How does a small protein cover a surface where oily side chains sit among charges and exposed backbone? It has to shield the greasy parts from water without stranding polar groups that need a partner. That is the problem posed by this site on an 8-oxo-dGTP diphosphatase from Planctomycetia. Every structure and binding effect described here is a computed prediction, not a measurement.

The target sequence: MPKNSGSRLPKKAVPELRGLVPAYVLKQRLAVTAFPFEIRSAFMNQLDRPTRGVVAVVPREDRLLVIRRSQSVIAPGAYCFPGGSIEVGEDATTALVRECREELGVACQPRRELWQSVTPWNVELSWWLAKLPFDAPLSPNDDEVESVLWLTPQAMRSLSDLLESNHHFLDAWEAAEFDLPLLR

The starting minibinder, 74 residues long: MSAEEEFQAIEERVTRRLNAGMSLSEALKELIEDLREFFEELERRGEEPSEEARELLAFAEELLAELERYGFAF

Each step changes the binder and is compared with the baseline, the best design so far.

Is the K29H, E52K and F59Y variant predicted to be a stronger binder?

Result: No, a weaker one. These changes alter charges on binder helices 2 and 3 and add a hydroxyl to a helix 3 ring. Neither design docks convincingly, so contacts cannot explain the difference.

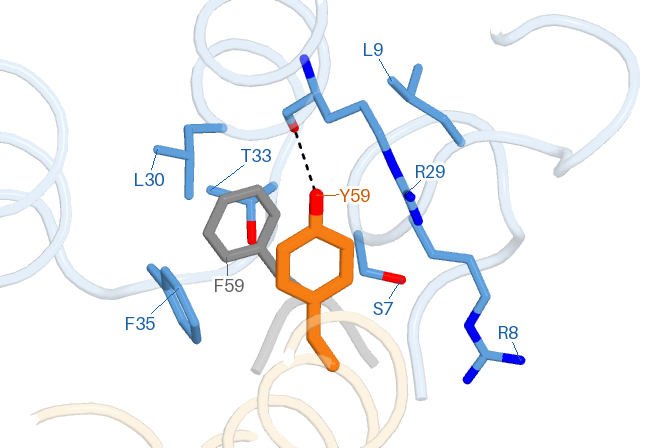
F59Y near target Arg29, Leu30 and Phe35, with the old side chain gray, the new one orange and target residues blue. In every panel, a dashed line is a polar contact in that particular model; the text follows the consensus of the predictions, so the two can differ.

Would E11T and F72Q be worth keeping?

Result: Yes, predicted binding improves, and both enter the baseline. The binder now finds a defined position. Its Thr11, replacing a charged residue in helix 1, rests against the oily target Ile39, while Gln72 in its tail grazes target Thr51 and Val123. Either change could be responsible.

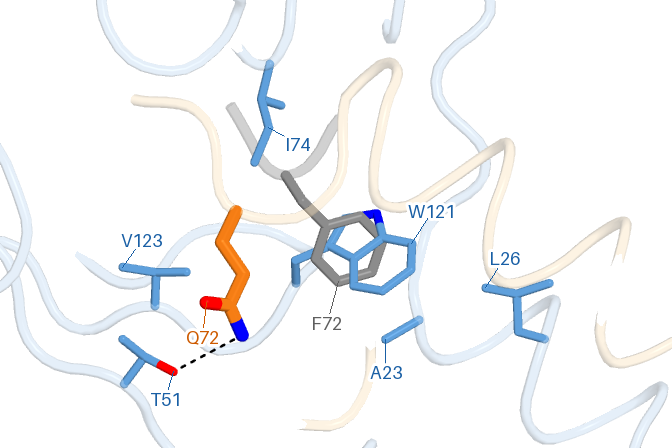
F72Q with target Thr51, Ile74, Trp121 and Val123.

Would T15I, E66K and R69T make the binder better?

Result: Probably not; it looks worse in the prediction. In the baseline, binder Thr15 in helix 1 meets target Glu38. On binder helix 3, Glu66 lies against target Val21 and Trp121, and Arg69 brushes target Ala75. The variant, which reverses one charge and removes another, cannot be placed reliably.

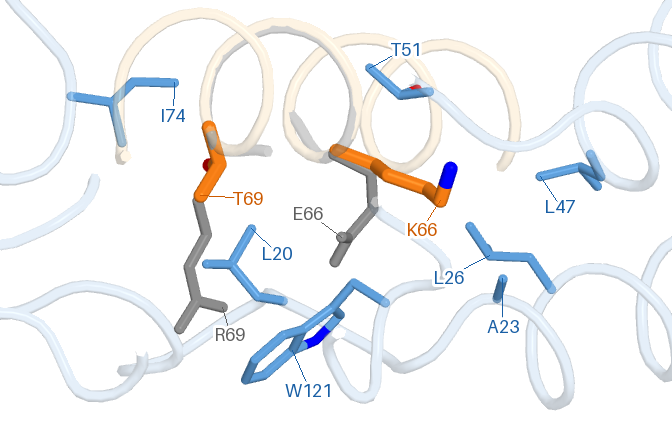
E66K and R69T near target Leu20, Ile74 and Trp121, with the old binder overlaid on the new pose.

Is the E52F variant expected to hold the target more tightly?

Result: Seemingly not; its modelled grip loosens. Binder Glu52, in helix 3, sits against target Ala34 and Phe35. A ring might seem suited to those nonpolar neighbours, yet the docking becomes uncertain, perhaps because phenylalanine is too bulky or rigid here.

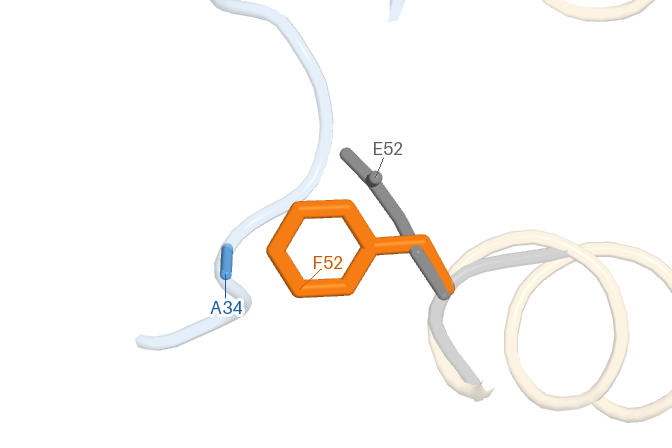
E52F beside target Ala34, with the old binder overlaid.

Does combining T15S, E52M and L63S give a stronger predicted binder?

Result: Yes, far stronger, and all three carry forward. Binder Met52 keeps target Ala34 and Phe35 and adds Pro36, plausibly because a flexible, oily chain can mould itself to that patch. Binder Ser15 reaches target Ile39 as well as Glu38, and Ser63 in helix 3 stays against target Trp121.

The whole binder also shifts, bringing its Asn19 to target Ala42 and its Leu24 to target Trp121. The gain comes despite a lost salt bridge between binder Glu62 and target Arg29, and cannot be assigned to one change.

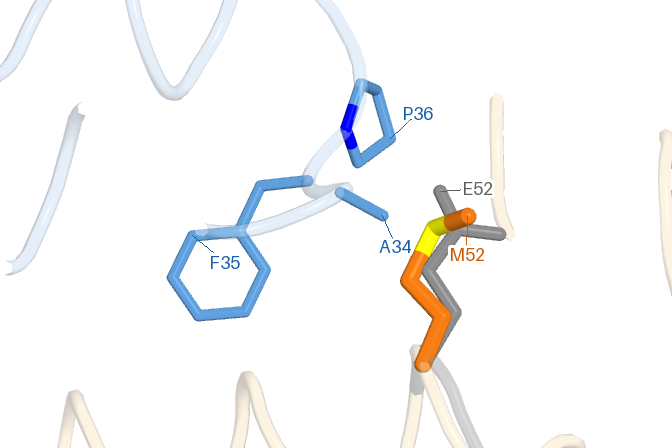
E52M with target Ala34, Phe35 and Pro36, the old binder overlaid.

If M52E, L67T and Q72F were adopted, would they be worth keeping?

Result: No, predicted binding declines sharply, and no dependable docking remains. In the baseline, binder Gln72 hydrogen-bonds to target Asn166 and the backbone of target Phe81, which a phenylalanine side chain cannot do. The other changes put polar groups where binder Met52 covers its patch and binder Leu67, in helix 3, meets target Trp121. All three may contribute.

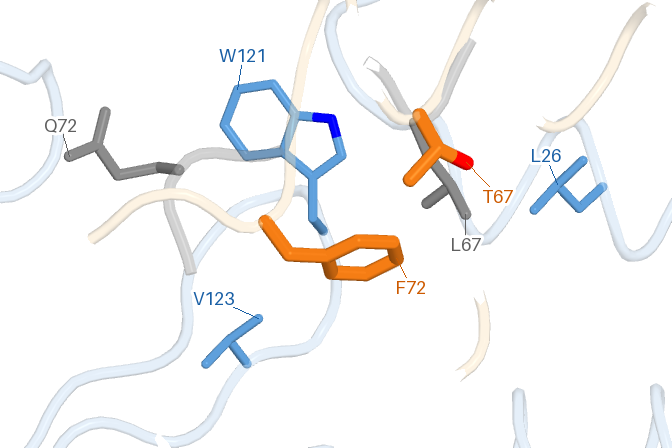
Q72F and L67T near target Leu26, Trp121 and Val123, with the old binder overlaid.

Would F7A make the binder better?

Result: Probably, yes; the prediction improves and Ala7 joins the baseline. Phe7, in binder helix 1, leans on target Pro36. Alanine makes no lasting contact, but binder Gln8 now meets that proline, suggesting the large ring was obstructing a better fit.

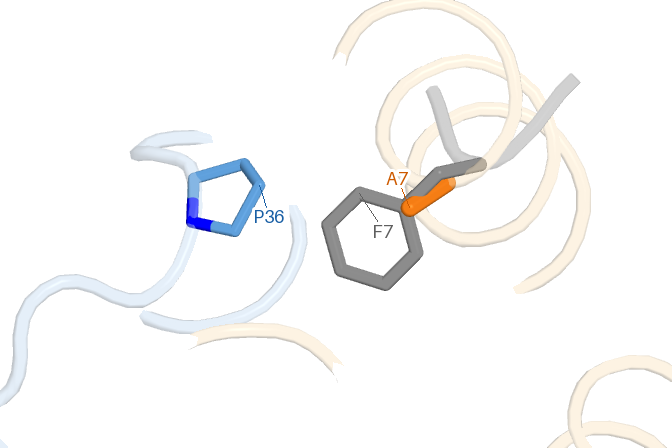
F7A beside target Pro36.

Does the A73G variant hold on more tightly in the model?

Result: Seemingly not; its predicted grip loosens greatly. The backbone of Ala73, in the binder's tail, hydrogen-bonds to target Ser85, and glycine loses that bond. The binder shifts, gaining hydrogen bonds from its Ser15 but pulling its Phe59 and Ser63 off target Trp121. Glycine's flexibility may unsettle the tail in this particular design.

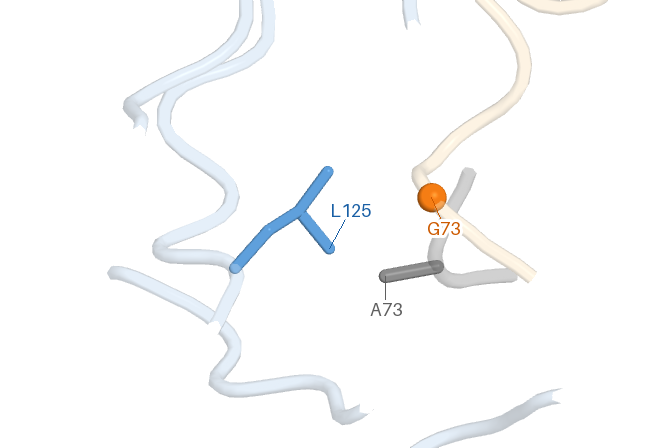
A73G near target Leu125, with the old binder overlaid.

Is the V14I and Y70F variant computed to bind more strongly?

Result: No, far more weakly. Binder position 14, in helix 1, touches target Ile39 either way. Binder Tyr70, in helix 3, nestles among target Thr119, Pro120, Glu164, Ser165 and His168, whereas Phe70 ends up against target Pro22 and Trp121 as the binder moves. That partly polar pocket may prefer a ring bearing a polar group, though Y70F is not tested alone.

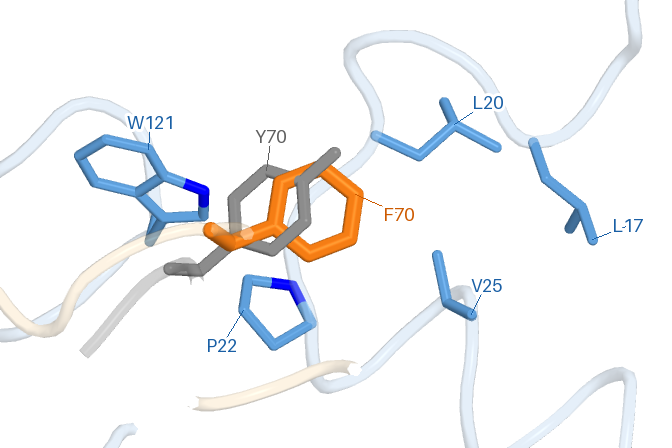
Y70F near target Leu20, Pro22 and Trp121, with the old binder overlaid.

Would L24W and E68V be worth adopting?

Result: No, computed binding falls steeply. In binder helix 2, Trp24 meets the same target residues as leucine: Phe43, Gln46 and Trp121. In helix 3, Val68 keeps target Ala75 but loses Ile74. New polar contacts form elsewhere, yet the tail gives up its hydrogen bonds to target Phe81 and Ser85. Extra bulk at 24 or shorter reach at 68 could be disturbing the fit.

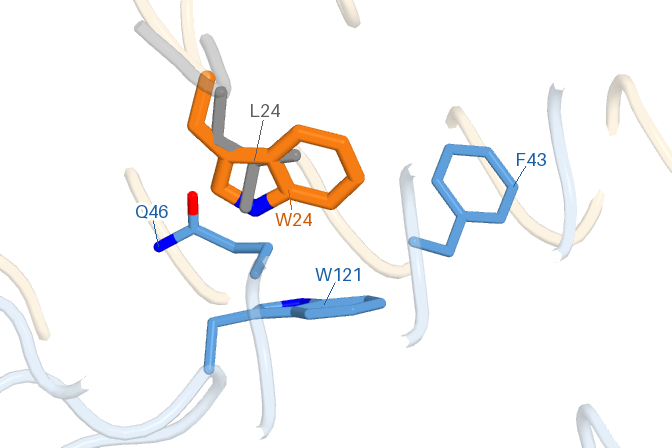
L24W with target Phe43, Gln46 and Trp121.

Would L24Q, E55N, Y70K and Q72F improve the binder?

Result: Probably not; it looks far worse, with no trustworthy placement in the model. Binder Glu55, in helix 3, only skims target Phe35, so the other changes are likelier causes. They remove the binder's oily Leu24, its pocket-filling Tyr70 ring and its hydrogen-bonding Gln72 amide all at once.

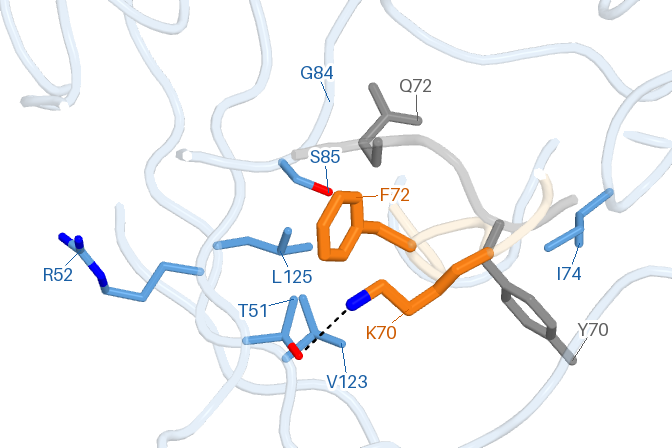
Q72F and Y70K near target Thr51, Ile74, Ser85 and Val123, with the old binder overlaid.

Is a tighter hold predicted with S15T, M52E and F59D?

Result: Seemingly not; the modelled grip is much looser and the docking is unresolved. Binder Phe59 normally sits among target Leu26, Leu30, Phe35, Phe43 and Trp121, where burying a charged aspartate should be costly. Reverting binder positions 15 and 52, which meet target Ile39 and Pro36 respectively, may add to the loss.

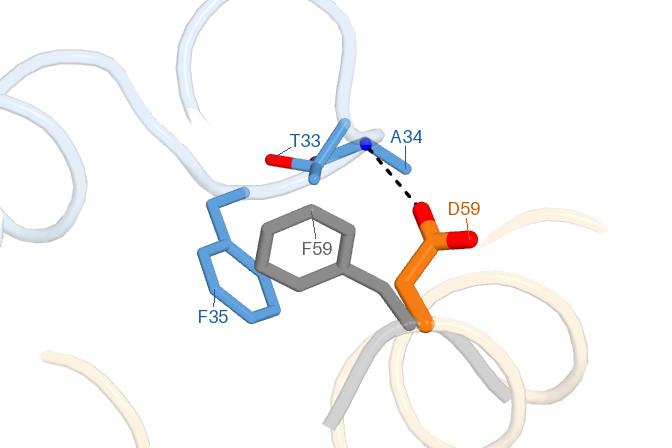
F59D near target Thr33, Ala34 and Phe35, with the old binder overlaid.

Is F59Q alone predicted to give a stronger binder?

Result: No, a far weaker one. Glutamine is uncharged, yet the binder again has no clear seat on the target. This single change suggests that the oily cluster around binder position 59 needs a large nonpolar partner.

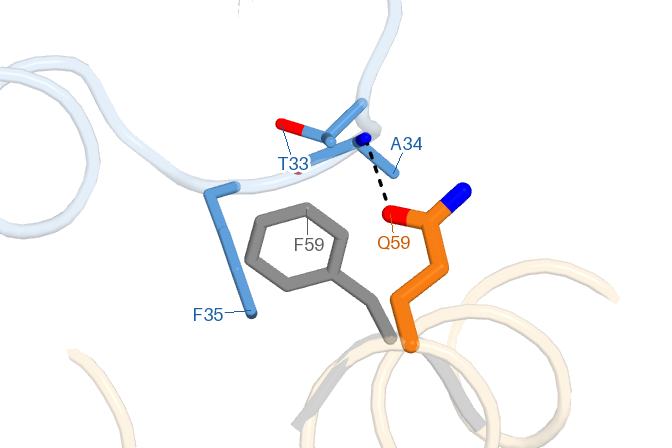
F59Q near target Thr33, Ala34 and Phe35, with the old binder overlaid.

Would S23K, K29R, Y70W and A73G be worth keeping?

Result: Yes, predicted binding improves, and all four enter the baseline. Binder Trp70 keeps the tyrosine's contacts, including the backbone hydrogen bond to target Ser165, and extends to target Pro15, Arg18 and Leu20. Its larger ring with a polar NH is a plausible, unproven source of the gain.

Binder Lys23, in a loop, makes no lasting contact, just like the serine it replaces. Binder Arg29 now grazes target Ile74. Binder Gly73 trades the bond to target Ser85 for faint contact with target Arg69 and Ile74, so a change that hurts alone is carried along in this company.

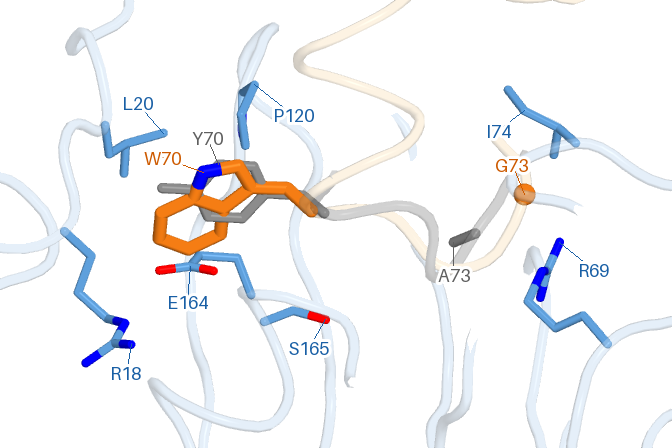
Y70W and A73G with target Arg18, Leu20, Arg69, Ile74, Pro120 and Ser165.

Would L28F, E55P and F74Y make the binder better?

Result: Probably not; the prediction is far worse. In the binder's tail, Phe74 lies against target Thr51, Gly53, Gly84, Ser85, Val123 and Leu125. Tyr74 merely brushes Ser85 and Val123, perhaps for lack of room for its hydroxyl. Binder Pro55 still skims target Phe35 but may distort helix 3, where Met52 loses touch with that residue. Binder Phe28, in helix 2, keeps target Phe43 and adds Trp121.

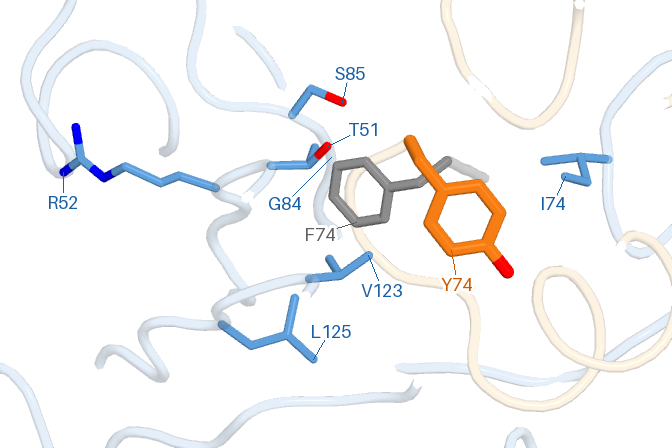
F74Y with target Thr51, Gly84, Ser85, Val123 and Leu125.

The best design overall carries F7A, E11T, T15S, S23K, K29R, E52M, L63S, Y70W, F72Q and A73G. It is predicted to bind far better than the start, with a confidently modelled interface.

Its sequence: MSAEEEAQAITERVSRRLNAGMKLSEALRELIEDLREFFEELERRGEEPSEMARELLAFAEESLAELERWGQGF

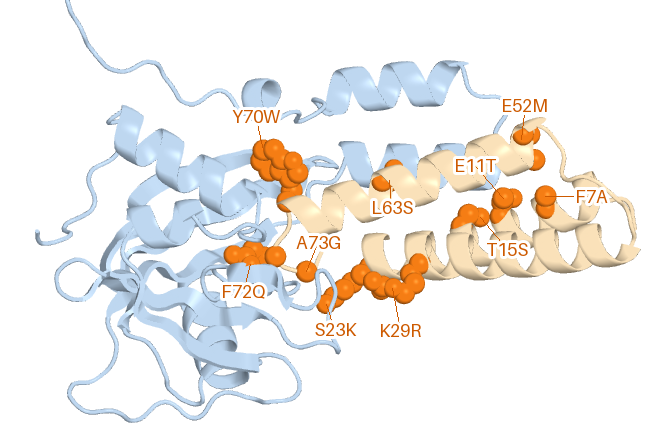
The final complex, with the target pale blue, the binder pale orange and side chains that differ from the start as orange spheres.

For this target, the predictions favor a nonpolar centre: binder Phe59, supported by Leu24, Leu28 and Leu67, covering target Phe43 and Trp121. Alongside it, the better designs place flexible Met52 against target Ala34 to Pro36, and small Thr11 and Ser15 against target Ile39. Toward the binder's end, they have a large ring with a polar group at 70, a hydrogen-bonding glutamine at 72 and a plain phenylalanine at 74.

The clearest things to avoid in the binder are glutamine at 59, phenylalanine at 7 or 52, and glycine at 73 on its own. Less directly, since these changes come in groups, the predictions also disfavor a charge at 59, phenylalanine or lysine at 70, phenylalanine at 72 and extra bulk at 24 or 74.